Antibody variants against a halobacterial DUF433 domain-containing protein

This site on a DUF433 domain-containing protein from Halobacteria poses a problem of mixed chemistry. Arginines line one helical stretch, acidic and aromatic side chains share others, and the loops combine charged with hydrophobic groups. An antibody Fv has to meet them all with one surface, paying for each polar group it takes out of water.

Target: MTEIVSTEGVLGGQPRIADRRISVVQIVEWIHEEGMEPETVAAEFDLDLSSIYRALAYYYENVEELSDYREQRETRRRESRSEQPTPETVERL

Starting Fv: VH: QVQLQESGPGLVKPSQTLSLTCSFSGFSLSTDKVPIGWIRQPSGKGLEWLAYISYSDIADYNPSLKSRLTISKDTSKNQVSLKITSVTAADTAVYFCARRSDIFLDYWGQGTLVTVSS VL: DIQMTQSTSSLSASVGDRVTITCRASQRISDFLAWYQQKPGKAVKLLIYYVDDLESGVPSRFSGSGSGTDYTLTISSLQQEDFATYFCQQKSIGHWTFGQGTKLEIK

The two are predicted to dock like this:
């Protein structure tokens, strides 16, 4: 049975497939936003189909929590890009 | 401790079939459900993904090379093999095998150089 | 397939420098991007996965950032052991593709 787990320090604590680095949000985005069929996601990312449906069920039971993780990730990435958009660079201190 | 090691012929003549083997220690193909891929790097060039085999023996190939590639798995020997038919000088490269973790490659072998030359 | 471009093939730097390496995708990719370190004759090492998550055992001077089509790897204070080739990899929809690499050389 596929288990959805959260682990501090892995994917920012997001719910994910146990023993994998694939979050519930990523599976939902592949299916609902990218338009992939669940069977295609399972084959492409080497997941059991039951894991896909478990992740989808978890998402709909926890929409508010998962929206928060996505927003937090986007905020963190904006702050990490505080430097100007740059090509490869070297800076001396 | 996970390790992967490539084994190959070193030198292959044009038009022949190139055969590569990846051997593993620290994990088992039969029990750890670990997908394996092959990547190559021509001298001074970028990396090119070649093939991937899932724990359930589903193979996926780089479309530009698919007609010449065969990936296979021998769980009793804890090995994955890649064959490339009808080789040319363009197939001269260092060949790597790597273990897949989700959509990333967490362990790689050190690579084996294969030269295609008359 | 999605093409990954690292526009600079080599950079020269000294120990202690801050170095930024860029990777650009030919179309938007999800956050399914990784960075790898390659040294001659050595196994390639995964550094960063999902854009900014550090692989276990990788020093904290390495960091990643980016979204959409533009991604960067940063080394905040270069060490002697960091001279290597760095390349990005994506796996979104479709097949695995890699950047051609950026060689970081001592100067």
């Amino acid at each position: 049975m596929t288990e959805i787990v959260s682990t501090e320090g892995v994917l920012g604590g997001q719910p994910r497939i146990a023993d994998r680095r694939i979050s519930v949000v990523q599976i939902v985005e592949w299916i609902h936003e990218e338009g992939m069929e669940p069977e295609t996601v399972a084959a492409e990312f080497d997941l059991d189909l039951s894991s896909i449906y478990r992740a989808l069920a978890y998402y709909y039971e926890n929409v508010e929590e998962l929206s928060d993780y996505r927003e937090q990730r986007e905020t963190r990435r904006r702050e990490s890009r505080s430097e100007q958009p740059t090509p490869e660079t070297v800076e001396r201190l | 401790q996970v390790q992967l090691q490539e084994s190959g012929p070193g030198l292959v003549k044009p038009s022949q079939t190139l055969s590569l083997t990846c051997s593993f220690s620290g994990f088992s193909l039969s029990t750890d459900k670990v997908p394996i891929g092959w990547i190559r790097q021509p001298s001074g060039k970028g990396l090119e993904w070649l093939a991937y085999i899932s724990y359930s023996d589903i193979a996926d190939y780089n479309p530009s090379l698919k007609s010449r590639l065969t990936i296979s798995k021998d769980t009793s020997k804890n090995q994955v093999s890649l064959k490339i038919t009808s080789v040319t000088a363009a197939d001269t490269a260092v060949y790597f095998c790597a273990r897949r973790s989700d959509i990333f490659l967490d362990y790689w072998g050190q690579g084996t150089l294969v030269t295609v030359s008359s | 397939d999605i093409q990954m471009t690292q526009s600079t093939s080599s950079l020269s730097a000294s120990v202690g420098d801050r170095v930024t390496i860029t990777c650009r995708a030919s179309q938007r990719i999800s956050d399914f991007l990784a960075w790898y370190q390659q040294k001659p004759g050595k196994a390639v090492k995964l550094l960063i996965y999902y854009v900014d998550d550090l692989e276990s055992g990788v020093p904290s001077r390495f960091s990643g950032s980016g979204s959409g089509t533009d991604y960067t790897l940063t080394i905040s204070s270069l060490q002697q052991e960091d001279f290597a080739t760095y390349f990005c990899q994506q796996k979104s929809i479709g097949h695995w593709t890699f950047g051609q690499g950026t060689k970081l050389e001592i100067k």

All structures and binding outcomes here are computed rather than measured, and may be mistaken. Numbering is sequential along each chain. Antibody residues are labelled heavy or light, and all others belong to the target. Initially, CDR-H3 lies against Arg20, Glu44 and Phe45, the light CDRs reach across the helices, and the light framework pairs with the target's strand from Thr89 to Glu91. Each step is compared with the baseline, the best design so far.

The first step, light Tyr50His, leaves the score about unchanged. The tyrosine rests against Arg21 and hydrogen-bonds to its backbone, whereas the histidine uses its own backbone to bond with Arg77. One polar contact seems to substitute for another, and the baseline keeps tyrosine.

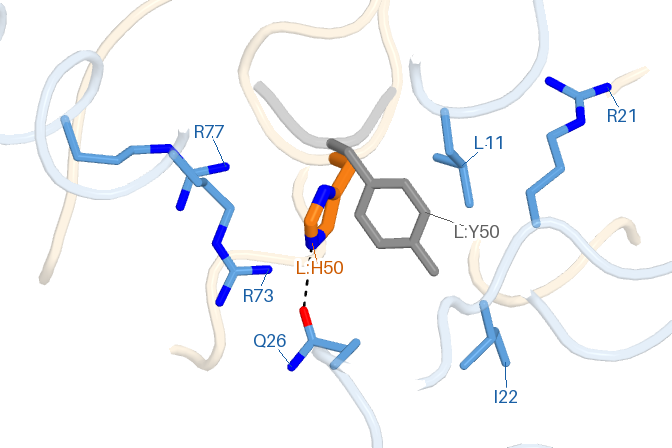
Light Tyr50His near Arg21 and Arg77, with the old side chain gray, the new one orange and target residues blue. Here and below, any dashes link polar atoms that lie close in one sampled model; some don't hold up in repeat predictions, and the text doesn't count them.

Light Asp31Lys is inferior by the score. The aspartate forms a salt bridge with Arg77, so the mutation probably turns an attraction into a repulsion. That remains an inference, because the variant cannot be placed reliably on the target.

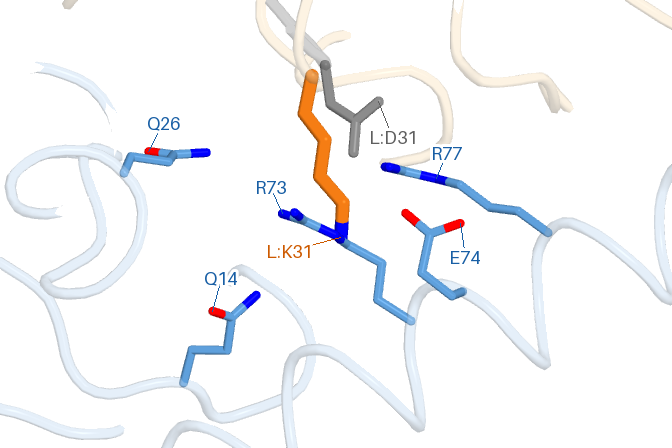
Light Asp31Lys laid onto the earlier design's pose, near Arg73, Glu74 and Arg77.

With light Lys91His, the design scores about level with the baseline. Lysine lies along Glu44 and Phe45 and pairs with the Glu44 carboxylate, while histidine only grazes Phe45. A new hydrogen bond from heavy Ser101 to Arg21 may offset the loss. Lysine stays.

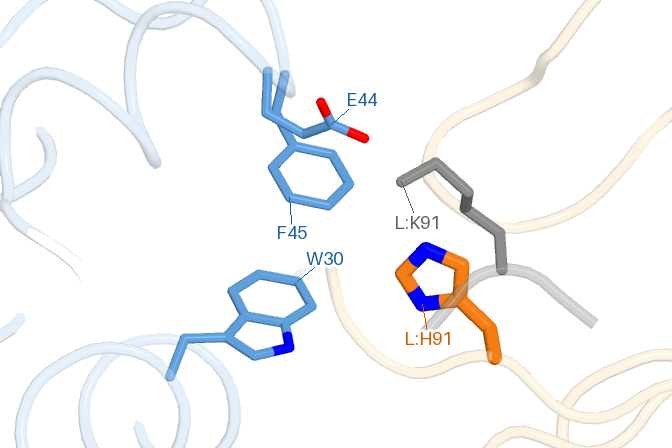
Light Lys91His beside Trp30, Glu44 and Phe45.

Heavy Ile103Tyr + light Ser30Arg is superior by the score. The isoleucine contacts Phae45; tyrosine keeps that contact, extends to Gln26, and hydrogen-bonds to both Gln26 and the Arg21 backbone. A ring tipped with a hydroxyl seems well suited to this partly polar patch. Meanwhile, the arginine makes a salt bridge with Glu34, which serine scarcely reaches. Either mutation could account for the gain, and both enter the baseline.

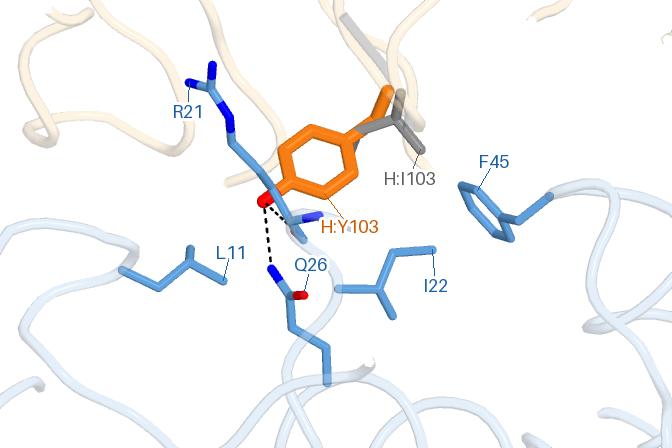
Heavy Ile103Tyr among Arg21, Gln26 and Phe45.

Heavy Arg100Pro + light Ser92Lys gives an inferior score. The arginine's hydrogen bond to the Glu44 backbone disappears, as does the serine's faint touch on Phe45, and neither replacement settles against the target. Heavy Tyr103 also loses its hydrogen bonds, and new heavy-chain contacts with Asp46 apparently fail to compensate. Proline may distort CDR-H3, but this step cannot separate the mutations.

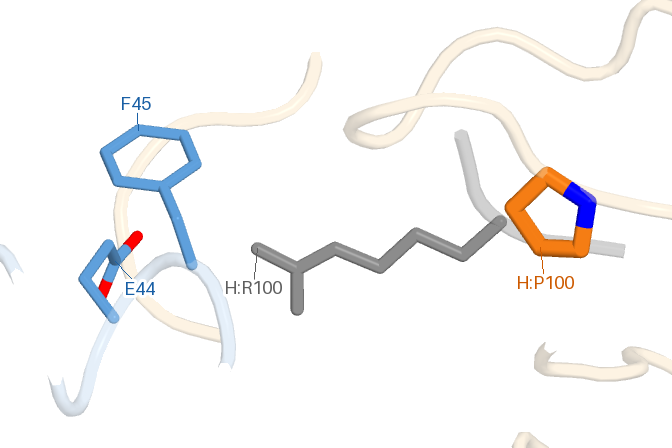
Heavy Arg100Pro beside Glu44 and Phe45.

Light Phe32Tyr is inferior to the baseline by the score. Phenylalanine packs against Gln26 and Trp30, whereas tyrosine hydrogen-bonds to Trp30 and Glu34. The pose shifts, bringing new bonds to Arg20 and Asp46 but breaking the hold of heavy Asp102 on Arg20 and Arg21. Satisfying the added hydroxyl may cost more elsewhere than it returns locally.

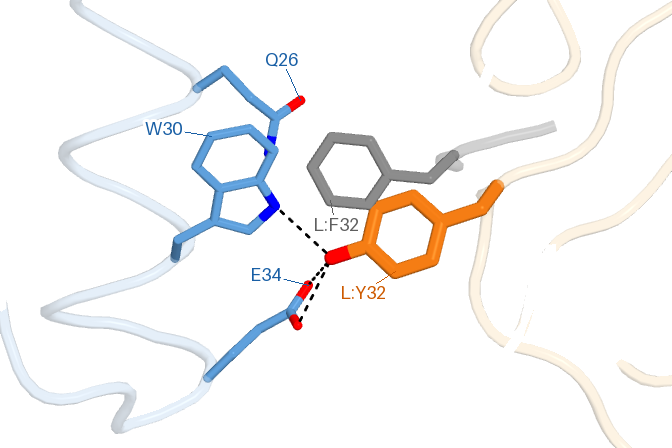
Light Phe32Tyr with Gln26, Trp30 and Glu34.

At the next step, light Tyr49Thr proves far inferior by the score. This framework tyrosine leans on Leu11 and Arg21, and threonine is probably too short to span them. The variant has no dependable pose in which to check that.

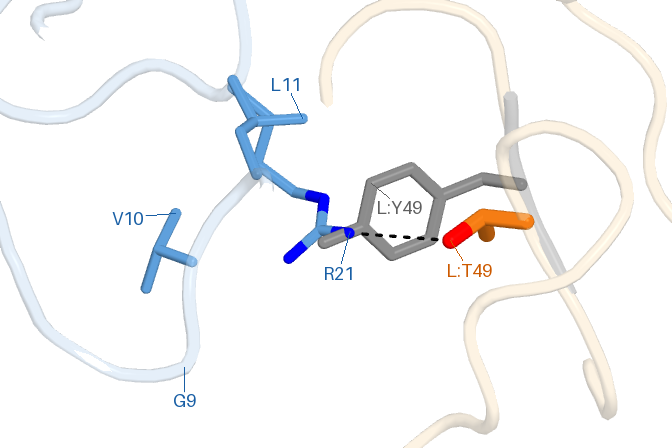
Light Tyr49Thr near Val10, Leu11 and Arg21.

Light Tyr49Glu + light Asp53Arg also yields a far inferior score. Both original residues touch Leu11, and the variant's placement is uncertain. Losing the aromatic ring would fit the threonine result, although adding arginine near an arginine-rich helix could contribute too.

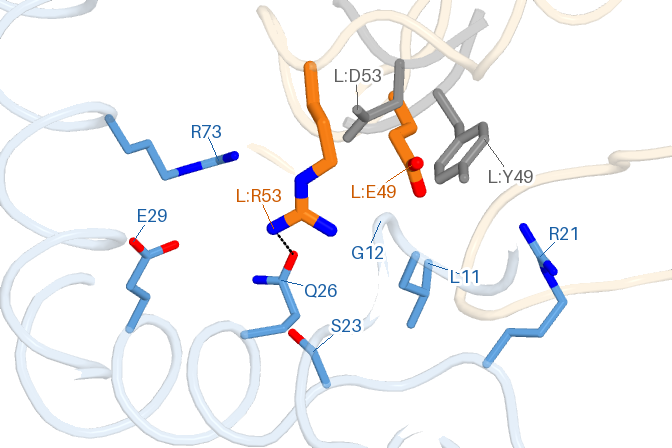
Light Tyr49Glu + light Asp53Arg around Leu11, Gly12, Arg21 and Arg73.

Light Asp53Phe is far superior by the score and joins the baseline. In this CDR-L2 position, aspartate sets a charged side chain against Leu11. Phenylalanine covers both Leu11 and Gly12, plausibly because a flat, nonpolar ring suits a leucine and the exposed backbone of a glycine. The gain comes despite some lost framework contact with Glu88.

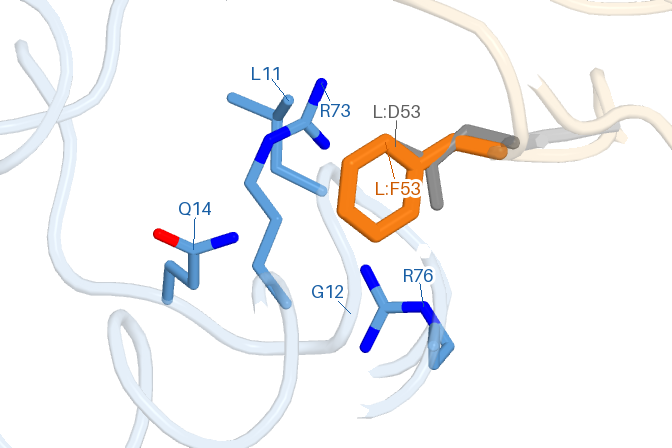
Light Asp53Phe beside Leu11, Gly12 and Gln14.

By the score, light Asp31Gly is far inferior. In the current baseline the aspartate bridges Arg73 and Arg77, and glycine makes no lasting contact in its place. Hydrogen bonds also rearrange in CDR-H3, where heavy Arg100 and heavy Tyr103 lose their former bonds, suggesting that the carboxylate helps position the whole Fv.

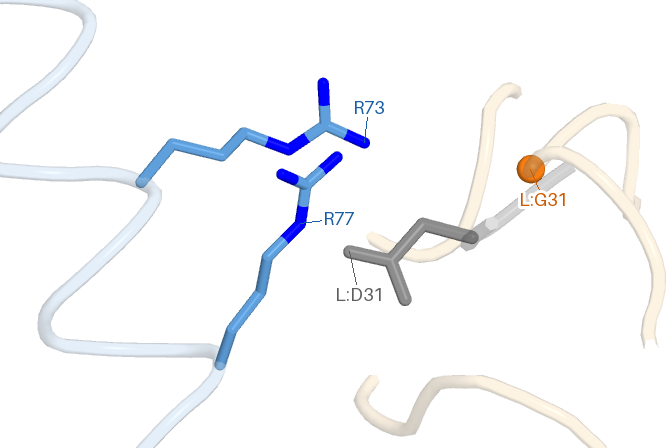
Light Asp31Gly with Arg73 and Arg77.

Light Asp31Trp comes out far inferior by the score as well. The indole finds Trp30, Glu34 and Phe45, but the salt bridges are gone and the same CDR-H3 bonds break. Since lysine, glycine and tryptophan all fall short, negative charge is the likeliest requirement here.

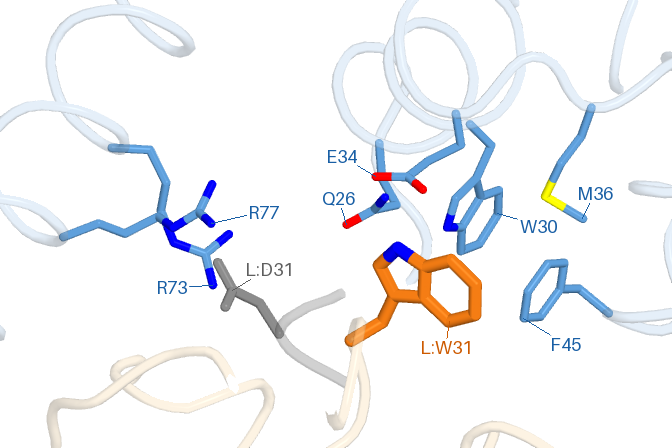
Light Asp31Trp among Trp30, Glu34, Phe45, Arg73 and Arg77.

The score for heavy Asp102Tyr + light Tyr50Arg is far inferior. The aspartate pairs with Arg20 and bonds to the Arg21 backbone, while light Tyr50 lies against Gln26 and Arg73. No trustworthy pose emerges for the variant. Crowding by the new ring and repulsion between the new arginine and Arg73 are both possible, and neither mutation can be singled out.

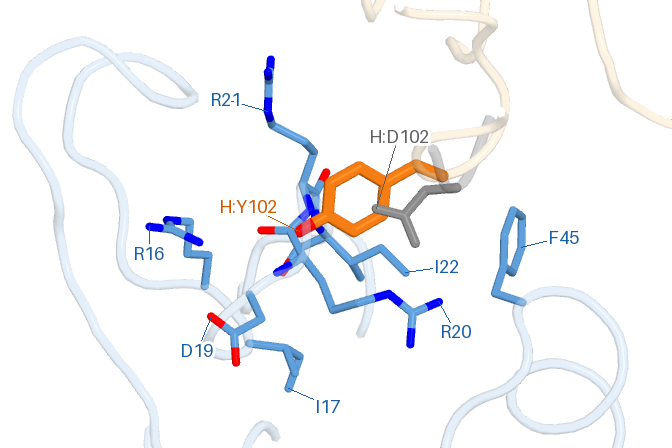
Heavy Asp102Tyr laid onto the earlier design's pose, near Arg20, Arg21 and Ile22.

Light Arg30Gln + light Phe53Thr makes a design that is far inferior by the score. Glutamine still touches Glu34 but cannot form the salt bridge, and threonine just brushes Leu11 where the ring covers Leu11 and Gly12. Light Tyr49 also loses a bond to the Leu11 backbone. How the cost divides between the mutations is unknown.

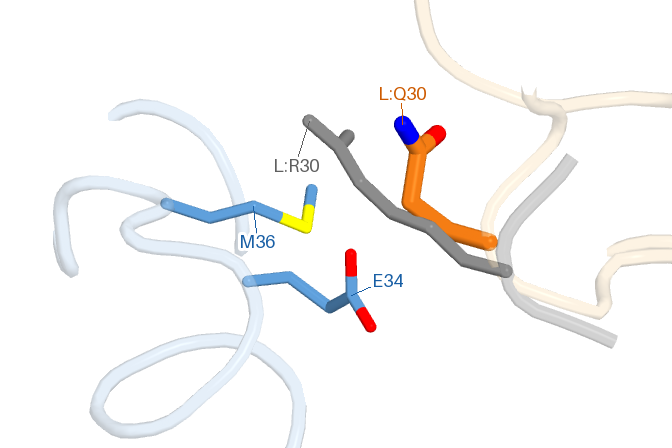
Light Arg30Gln beside Glu34 and Met36.

Heavy Asp102Ile scores about the same as the baseline. It gives up the Arg20 salt bridge and the bond to the Arg21 backbone, but retains packing with Arg20 and Ile22 and adds Phe45 and Leu47. Heavy Asp106 also gains a salt bridge with Arg21. These gains appear to balance the losses, so charge at this position looks negotiable. The baseline retains aspartate.

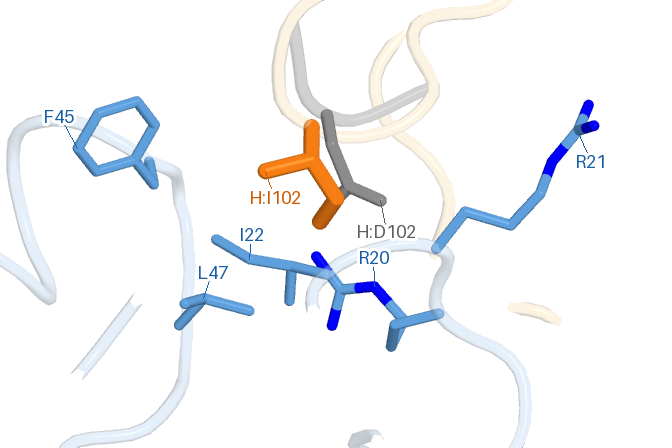
Heavy Asp102Ile among Arg20, Ile22, Phe45 and Leu47.

Heavy Phe104Ile earns a superior score and is carried forward. Both side chains rest on Arg21, so the direct contact does not explain the difference. Hydrogen bonds appear from heavy Ser101 to Arg21 and from light Ser92 to Trp30, while some light-chain contacts with Arg21 and Arg92 vanish. The smaller residue may let the neighbouring loops settle differently.

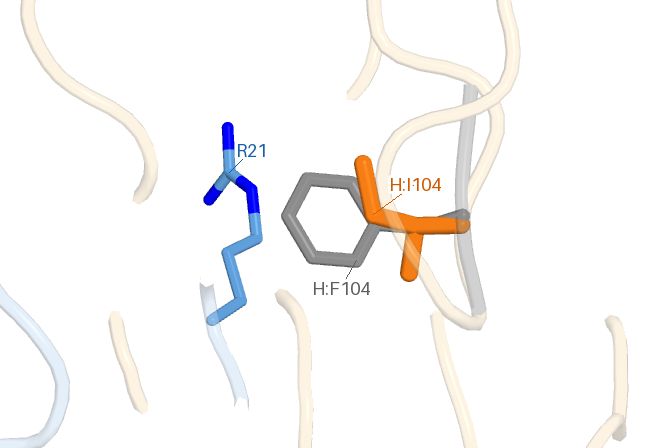
Heavy Phe104Ile next to Arg21.

Heavy Arg100Lys is inferior by the score. Lysine preserves the charge but loses the hydrogen bond to the Glu44 backbone and finds no stable partner on the target. Proline loses that bond too, which suggests that the reach and bonding geometry of the guanidinium group matter beyond its charge.

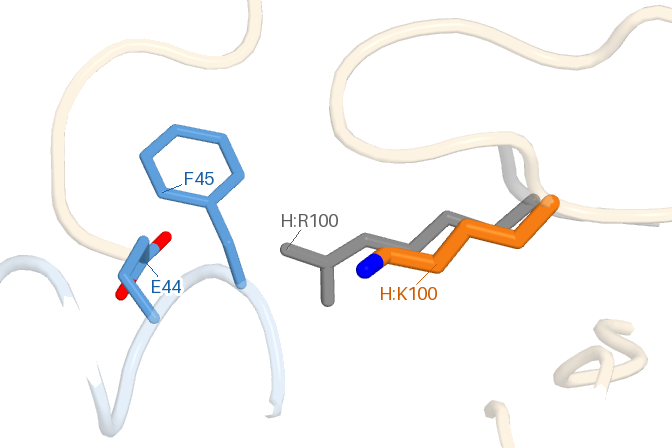
Heavy Arg100Lys beside Glu44 and Phe45.

With light Phe53Glu, the score is inferior to that of the baseline. Glutamate still contacts Leu11 and hydrogen-bonds to the Gly12 backbone, but the ring's packing over Gly12 is lost, along with the bond from light Ser92 to Trp30. As with aspartate and threonine, a polar side chain seems a poorer match for this loop. Phenylalanine stays.

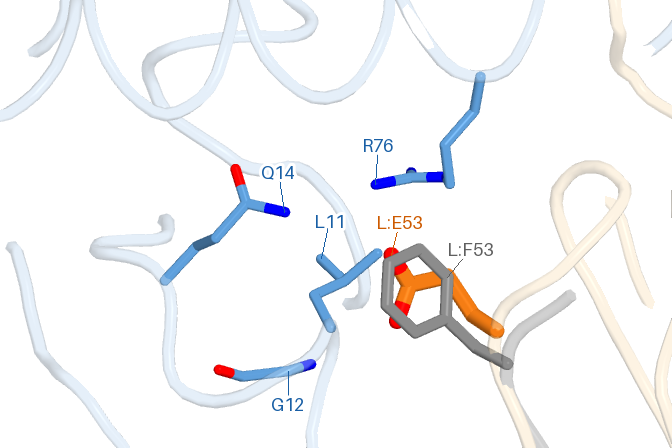
Light Phe53Glu near Leu11, Gly12 and Arg76.

The best design overall carries heavy Ile103Tyr + heavy Phe104Ile + light Ser30Arg + light Asp53Phe. It is far superior to the start by the score, and its interface is predicted with confidence.

Final Fv: VH: QVQLQESGPGLVKPSQTLSLTCSFSGFSLSTDKVPIGWIRQPSGKGLEWLAYISYSDIADYNPSLKSRLTISKDTSKNQVSLKITSVTAADTAVYFCARRSDYILDYWGQGTLVTVSS VL: DIQMTQSTSSLSASVGDRVTITCRASQRIRDFLAWYQQKPGKAVKLLIYYVDFLESGVPSRFSGSGSGTDYTLTISSLQQEDFATYFCQQKSIGHWTFGQGTKLEIK

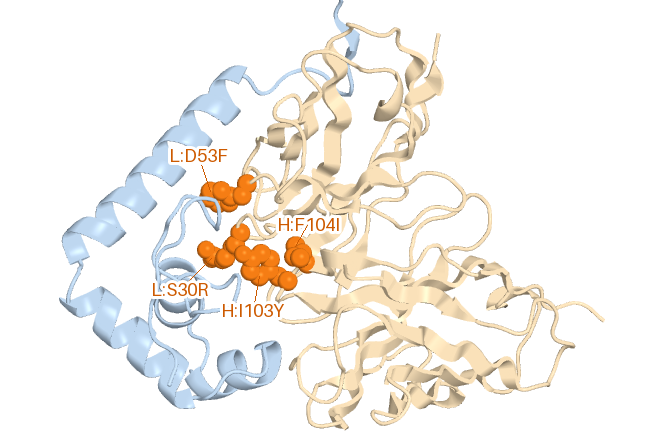
The whole final complex, with the target pale blue, the binder pale orange and side chains that differ from the start as orange spheres.

The predictions favor a binder that matches this target patch by patch. The Leu11 loop takes aromatic rings, light Tyr49 and light Phe53, each supported by single mutations. The basic helix takes carboxylates: light Asp31 at Arg77 and, though never varied, light Asp52 at Arg76. Light Phe32 suits Gln26 and Trp30. In CDR-H3, the preference is for heavy Arg100 at the Glu44 backbone and heavy Ile104 against Arg21. Heavy Tyr103, between Arg21, Gln26 and Phe45, and light Arg30, opposite Glu34, are favored as a pair. The light framework's pairing with the target strand persists in the final model, but its contribution is untested.

There is some latitude at light 50 and light 91, which accept histidine, and at heavy 102, which accepts isoleucine. For predicted binding, the changes to avoid are removing the acid at light 31, replacing the rings over Leu11 with small or charged groups, adding a hydroxyl at light 32, and treating lysine as equivalent to arginine at heavy 100.